# A nanobody against the Spo0A C-terminal domain

The surface covered by this nanobody was mostly helical, a hydrophobic patch of methionine, isoleucine and aromatic side chains accompanied by a few acidic ones. It belonged to a protein containing the C-terminal domain of sporulation initiation factor Spo0A. All structures and binding outcomes here were computed, with no affinity measurements behind them.

Target sequence: MSMMSIYQKIAEAHGVSAEEVKKDMQAAIDHAYKSKHKSGIEKAYLNSVPRKGEIPTPEEFIVYAVRQMKKDS

Starting nanobody: EVQLVESGGGVVQPGGSLRLSCVASRIDISNDVMAWYRQTPGNQRDWLATILFNVVPMYADSVKGRFTVSRDNAKNTVYLQMNSLRPEDTALYYCRDVLRDYWGQGTLVTVSS

Folding the sequences together gives this model.
């Protein structure tokens, strides 16, 4: 399952473009990372997400999140 | 203080459907990572579905096509729609706030003839 396929399915359901879905996802990630009142546990999770920049891309976040969900089982 | 409360569990025949709800109190989950898990006795919790930041749904292979995760931000609630239920879906179903590591108490789903 590719990231573009995920974005395209969501975009179809909401009558928007895949680029708009990607933009909305990035905005939500940005908001989570820029929040000033994170718990210690929340900070630890967010700091652990591998990324090239200061804030992860949607792909970077999703890859990490899926890996963690399967390991936390 | 912070609570996730699951509901909607019950007894259903194979092939049936149920919708689970997870209501959050004392935290806003609208910009969060929310997930559903299930657990049978003697086993670890199995990940089923996640909705990332109220935008991107993701599913374990075992439930893909049968289960749908969704949310209602106005009600601070996440749902799990379960269709085509099988006896192996019998389990205690948990809601989790992944970023904050909160868990609900669980709601029991029994699929039996």
């Amino acid at each position: 399952m590719s990231m573009m396929s995920i974005y395209q399915k969501i975009a179809e359901a909401h009558g928007v473009s895949a680029e708009e879905v990607k933009k909305d996802m990035q905005a939500a990630i940005d908001h989570a990372y820029k929040s000033k009142h994170k718990s210690g546990i929340e900070k630890a999770y967010l700091n652990s997400v591998p990324r090239k920049g200061e804030i992860p891309t949607p792909e970077e976040f999703i890859v990490y999140a899926v890996r963690q969900m399967k390991k936390d089982s | 203080e912070v609570q996730l409360v699951e509901s909607g569990g019950g007894v259903v025949q194979p092939g049936g459907s149920l919708r689970l709800s997870c209501v959050a109190s004392r935290i806003d989950i609208s910009n969060d990572v929310m997930a559903w898990y299930r657990q049978t006795p003697g086993n670890q919790r199995d990940w089923l579905a996640t909705i990332l930041f109220n935008v991107v749904p993701m599913y374990a292979d075992s439930v893909k096509g049968r289960f749908t995760v969704s949310r209602d931000n106005a009600k601070n609630t996440v749902y799990l729609q379960m269709n085509s239920l099988r006896p192996e879906d019998t389990a205690l179903y948990y809601c989790r706030d992944v970023l904050r590591d909160y868990w609900g108490q669980g709601t029991l789903v029994t699929v039996s003839s």

Numbering runs sequentially along each chain, without an antibody scheme. In the starting model, the binder's CDR2 lay against target Ile10, Met25, Phe61 and Ile62, and its framework Trp47 rested on target Met69 and Lys70. CDR3 covered target Tyr45, while its Arg96 and Arg100 formed salt bridges with target Asp72 and Glu42, respectively. Each variant was built on the best design so far, the incumbent, and compared with it.

## Isoleucine in place of Val98

Val98, in the binder's CDR3, sat against target Tyr45 and Met69. For the isoleucine variant, we'd expect weaker binding than the incumbent's. No reliable pose emerged, so crowding by the larger side chain was only a guess.

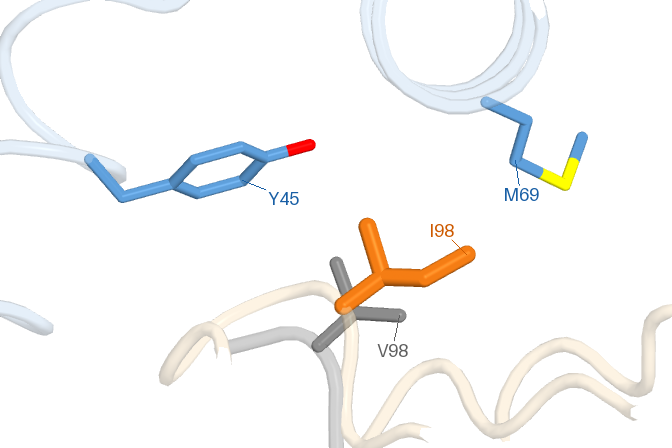
Isoleucine (orange) in place of binder Val98 (gray), with target Tyr45 and Met69 in blue. Only one of the repeated predictions is pictured each time, with dashes for its possible hydrogen bonds; a bond that most other predictions lack is treated as absent in the text.

## Threonine in place of Val55

The binder's Val55, in CDR2, only grazed target Ile10, Val21 and Met25. Threonine was predicted to make the nanobody a less potent binder than the incumbent. The complex could not be modelled with confidence, but a hydroxyl may have been unwelcome among those nonpolar neighbours.

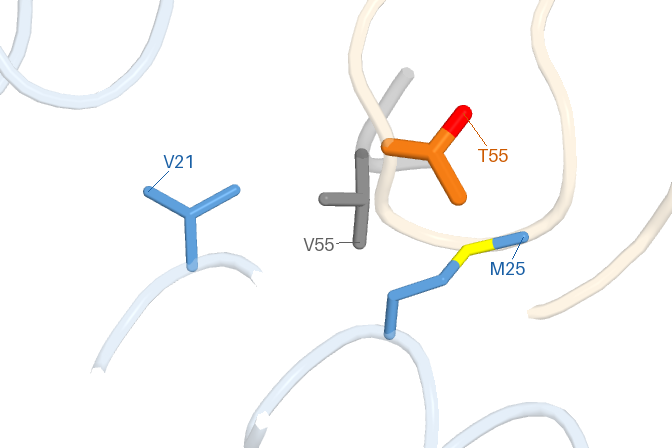
Threonine in place of binder Val55, overlaid on the earlier pose, with target Val21 and Met25.

## Isoleucine in place of Leu52

Leu52 of CDR2 leaned on target Met25 and Ile62. Versus the incumbent, the isoleucine variant bound worse in the prediction. Its placement was uncertain, but since the two residues are isomers, side-chain shape probably mattered here.

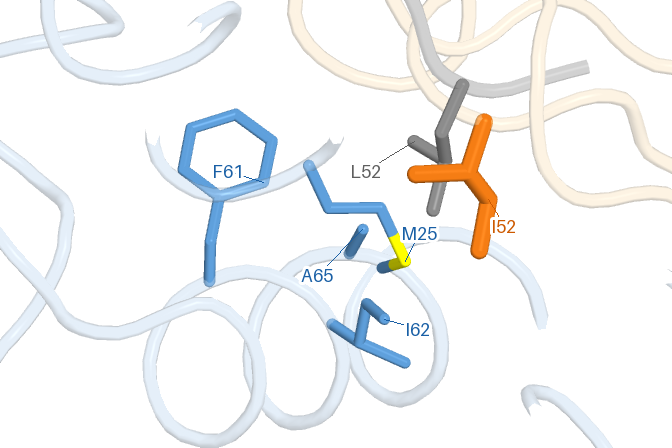
Isoleucine in place of binder Leu52, with target Met25, Phe61, Ile62 and Ala65.

## Leucine in place of Thr50 and isoleucine in place of Phe53

In CDR2, Thr50 touched target Met69, and Phe53 spread across target Met25, Ala28, Ile29, Ala32 and Phe61. For this double mutation, expected binding was weaker than the incumbent's, and there was no dependable pose. Losing the broad aromatic contact could have hurt, as could added bulk at position 50; the two effects could not be separated.

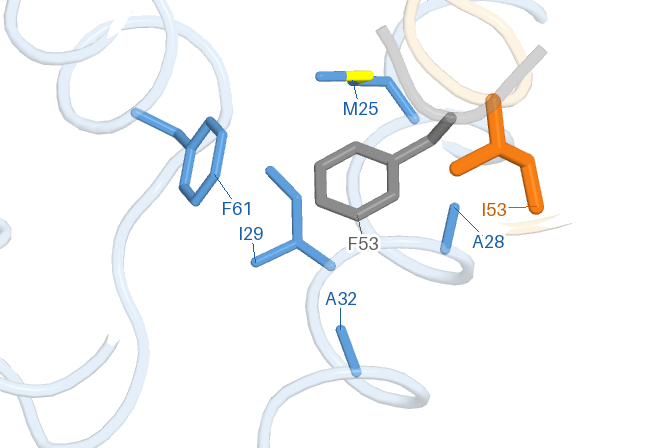
Isoleucine in place of binder Phe53, overlaid on the earlier pose, with target Met25, Ala28, Ile29, Ala32 and Phe61.

## Lysine in place of Asn31

Asn31, in CDR1, lay against the target's His31 and hydrogen-bonded to it. Lysine left the binder less potent than the incumbent in the calculations. Its contacts could not be assigned, though a long, charged side chain may have been a poor substitute for a compact amide.

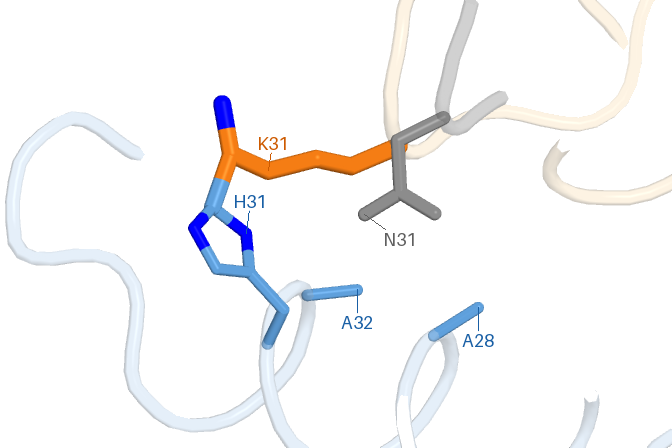
Lysine in place of binder Asn31, with target Ala28, His31 and Ala32.

## Asparagine in place of Leu52

This mutation put an amide where the binder's Leu52 met target Met25 and Ile62. Against the incumbent, the variant was predicted to bind worse, and its pose was unresolved. Taken with the isoleucine result, this suggested that both leucine's shape and its nonpolar character suited the site.

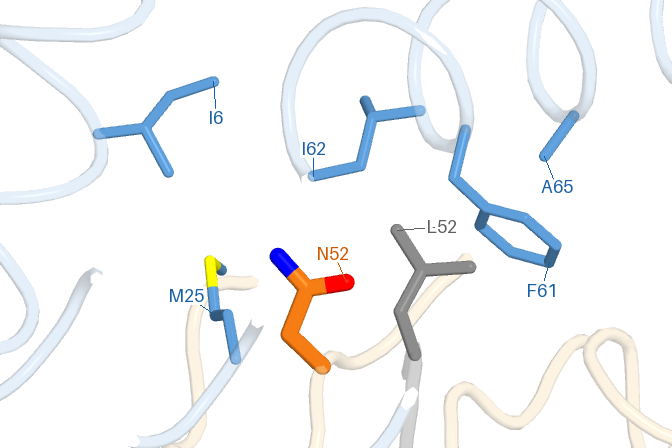
Asparagine in place of binder Leu52, with target Ile6, Met25, Phe61, Ile62 and Ala65.

## Tyrosine in place of Asn31

Here an aromatic ring replaced the binder amide that hydrogen-bonded to target His31. For the tyrosine variant, we'd expect binding to fall below the incumbent's. It gave no trustworthy structure; like lysine, tyrosine may have been too large. The starting design remained the incumbent.

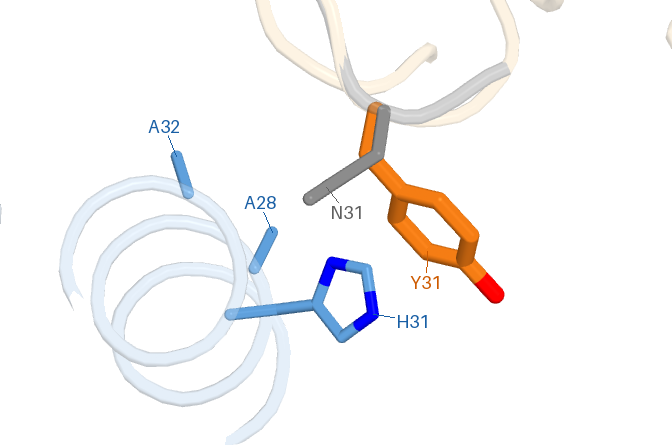
Tyrosine in place of binder Asn31, overlaid on the earlier pose, with target Ala28, His31 and Ala32.

## Methionine in place of Pro57

Pro57, in CDR2, rested on target Ile10. Methionine was predicted to render the binder more potent than the incumbent, and it was carried forward.

Met57 itself made no consistent target contact. The pose shifted, binder Asn31 lost its hold on target His31, and binder Trp47 lost a backbone hydrogen bond to target Ser73. These changes did not explain the gain, although removing proline's backbone constraint may have let CDR2 settle differently.

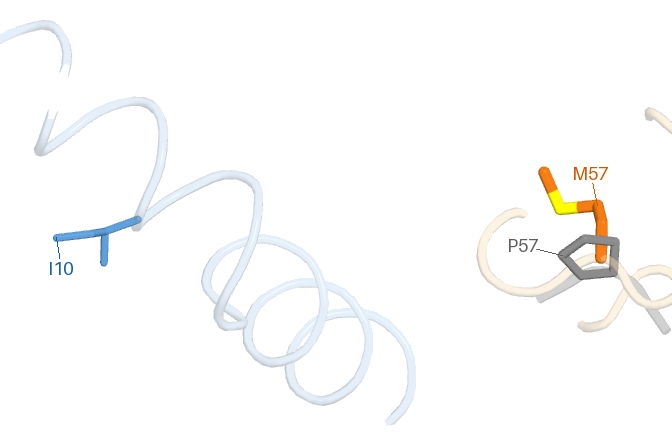
Methionine in place of binder Pro57, with target Ile10.

## Serine in place of Thr50

Serine took a methyl group away from the binder's Thr50, which touched target Met69. Versus the incumbent, this variant bound better in the prediction and took its place. Ser50 still touched that methionine, while the pose moved and binder Leu52 lost a contact with target Phe61. A smaller residue perhaps gave the target methionine more room.

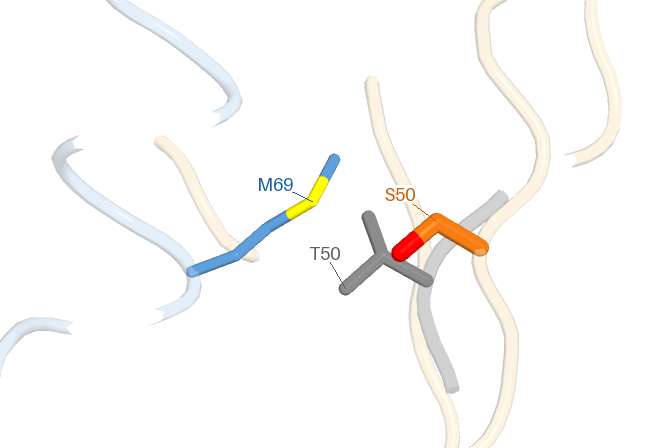
Serine in place of binder Thr50, with target Met69.

## Isoleucine in place of Val55

By now the binder's Val55 lay against target Asp24 and Met25 and made a backbone hydrogen bond to target His14. With isoleucine, expected binding was weaker than the incumbent's, so valine stayed.

Ile55 kept both packing partners but not the hydrogen bond, and binder Met57 lost a contact it had acquired with target His14. Binder Leu52 gained contacts with target Met25, Phe61 and Ile62, apparently without compensating. The extra bulk may have nudged the loop into a poorer fit.

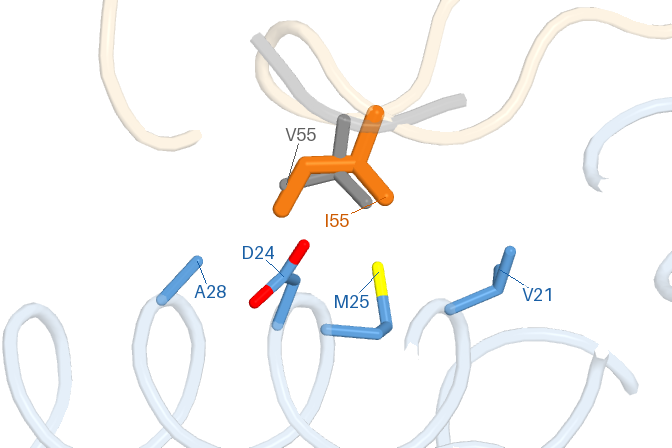
Isoleucine in place of binder Val55, with target Val21, Asp24, Met25 and Ala28.

## Threonine in place of Val98

In the incumbent, Val98 contacted target Gln68 and Met69. Threonine was predicted to leave the binder about equally potent, and it was not adopted.

Thr98 lay against target Tyr45 in a shifted pose. Binder Asn31 traded a backbone hydrogen bond to target Tyr45 for a hydrogen bond to target His31, and binder Trp47 regained target Lys70 and Ser73, while CDR2's contacts through Val55 and Met57 with target His14 disappeared. Gains and losses may have cancelled.

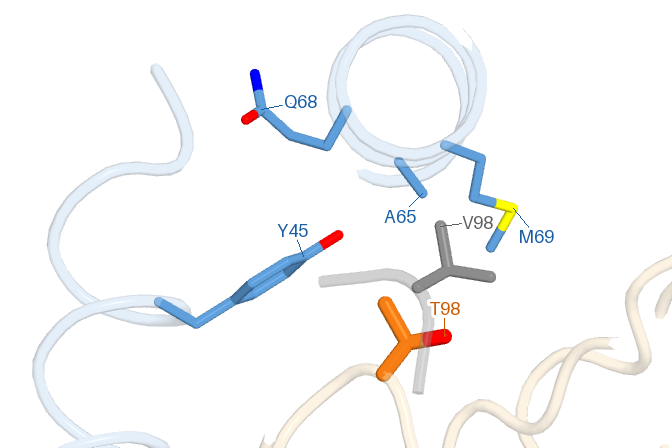
Threonine in place of binder Val98, with target Tyr45, Ala65, Gln68 and Met69.

## Alanine in place of Ser50

This mutation removed the hydroxyl of binder Ser50, next to target Met69. Versus the incumbent, the variant was computed to bind about equally well, and serine was retained.

Ala50 kept the methionine contact. Binder Leu52 picked up target Met25 as binder Val56 let go of it, and binder Val55 lost its hydrogen bond to target His14. Small size seemed to matter more at position 50 than the hydroxyl did.

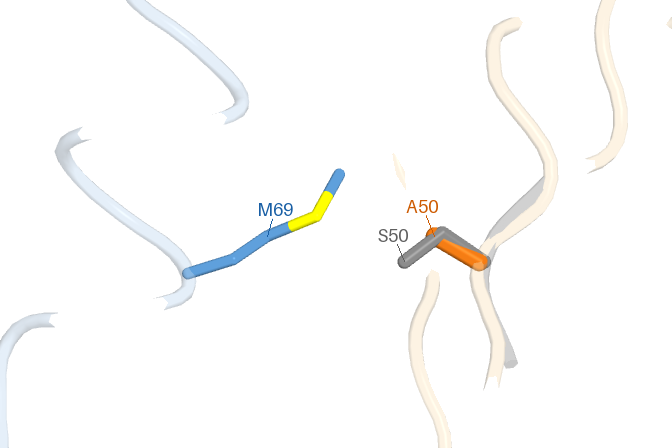
Alanine in place of binder Ser50, with target Met69.

## Leucine in place of Asn54

Asn54, in CDR2, had no persistent contact with the target. For the leucine variant, we'd expect far weaker binding than the incumbent's. No convincing pose was found, and the contacts offered no explanation. Asparagine often supports tight turns, so it may have shaped the loop that presented binder Phe53 and Val55.

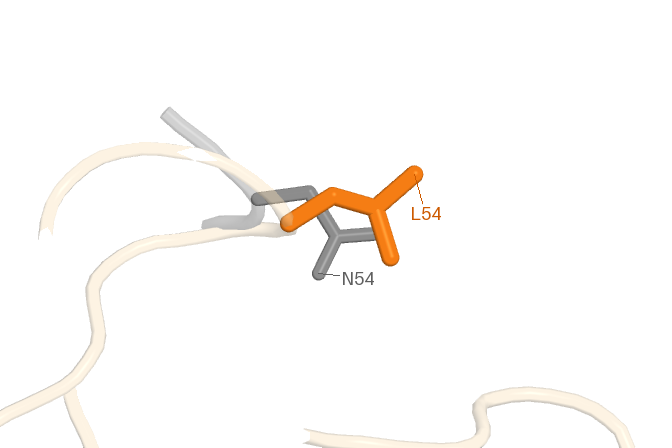
Leucine in place of binder Asn54, overlaid on the earlier pose, with no target residue near enough to draw.

## Valine in place of Ile29 and leucine in place of Tyr102

The binder's Ile29, in CDR1, made no regular target contact, and its Tyr102, in CDR3, just brushed target Ile41. Together the mutations made the binder more potent than the incumbent in the prediction, and both were kept.

Neither new residue engaged the target consistently, but the pose shifted. Framework Tyr37, Gln44 and Trp47 gained contacts with target Met69, Ser73 and Val66, respectively. Binder Asn31 lost its backbone hydrogen bond to target Tyr45, and binder Val55 and Met57 parted from target His14. The benefit was probably indirect and could not be assigned to either mutation alone.

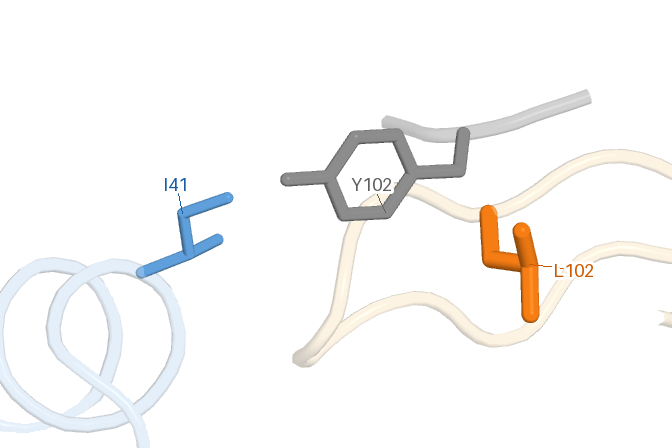
Leucine in place of binder Tyr102, with target Ile41.

## Lysine in place of Arg100

Arg100 of CDR3 lay against target Glu42 and formed a salt bridge with it. Versus the incumbent, the lysine variant was predicted to bind better, and it became the new incumbent. Lys100 kept both interactions, so the contacts did not account for the difference. Its smaller charged group may have fitted more easily beside the carboxylate.

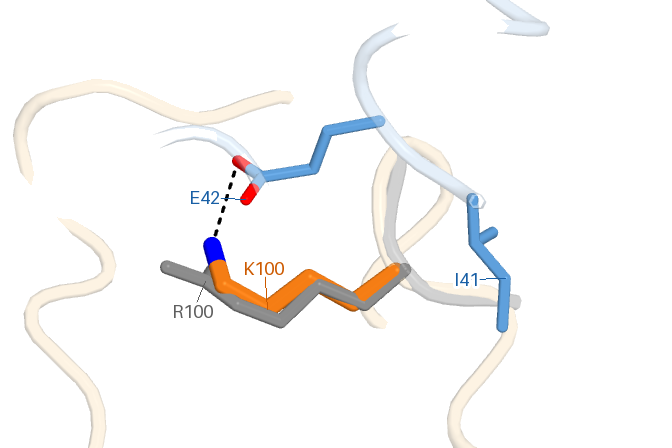
Lysine in place of binder Arg100, with target Ile41 and Glu42.

## Aspartate in place of Asn31 and arginine in place of Ser50

Binder Asn31 touched target His31, and binder Ser50 touched target Met69. With both replaced by charged residues, expected binding was far weaker than the incumbent's, and neither mutation was kept. No pose was secure enough to interpret. Arginine probably clashed where small residues had done well, but aspartate could also have contributed.

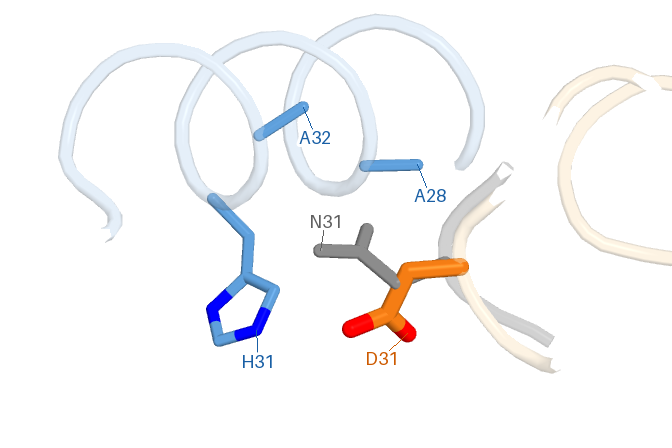
Aspartate in place of binder Asn31, overlaid on the earlier pose, with target Ala28, His31 and Ala32.

## The final design and what the target wants

The best design carried valine in place of Ile29, serine in place of Thr50, methionine in place of Pro57, lysine in place of Arg100 and leucine in place of Tyr102. It was predicted to bind far better than the starting nanobody, with moderate confidence in the modelled interface.

Final nanobody: EVQLVESGGGVVQPGGSLRLSCVASRIDVSNDVMAWYRQTPGNQRDWLASILFNVVMMYADSVKGRFTVSRDNAKNTVYLQMNSLRPEDTALYYCRDVLKDLWGQGTLVTVSS

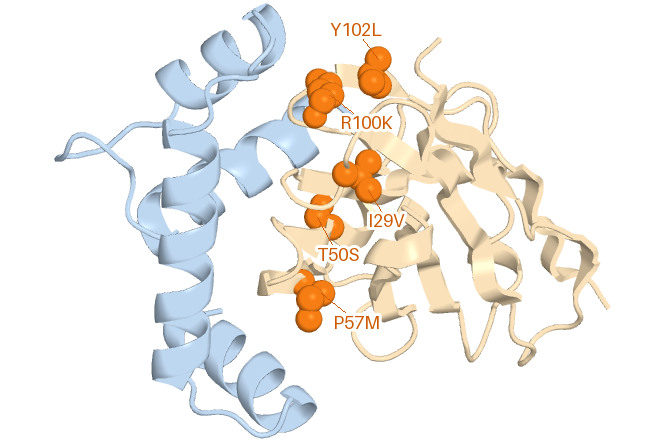
The final complex, with the target pale blue, the binder pale orange and side chains changed from the start as orange spheres.

The predictions favored a hydrophobic CDR2 face. Its Leu52 and aromatic Phe53 covered the region around target Met25 and Phe61, Val55 met target Asp24 and Met25, Val56 and Met57 reached target Ile10, and Met58 lay on target Ile6, Ile62 and Val66. Around target Met69, they favored a small residue at binder position 50, serine or alanine, and a valine-sized one at 98, alongside framework Tyr37 and Trp47. Positive charges at binder positions 96 and 100 paired with target Asp72 and Glu42, with lysine preferred at 100.

On the binder, the predictions argued against isoleucine or asparagine at 52, threonine or isoleucine at 55, isoleucine at 98, large residues at 31 and especially leucine at 54. Bulk at 50, aspartate at 31 and loss of the ring at 53 were also suspect, though tested only in pairs. Some influential mutations lay at positions with little or no target contact, so the residues that shape the loops seemed to deserve as much care as those touching the target.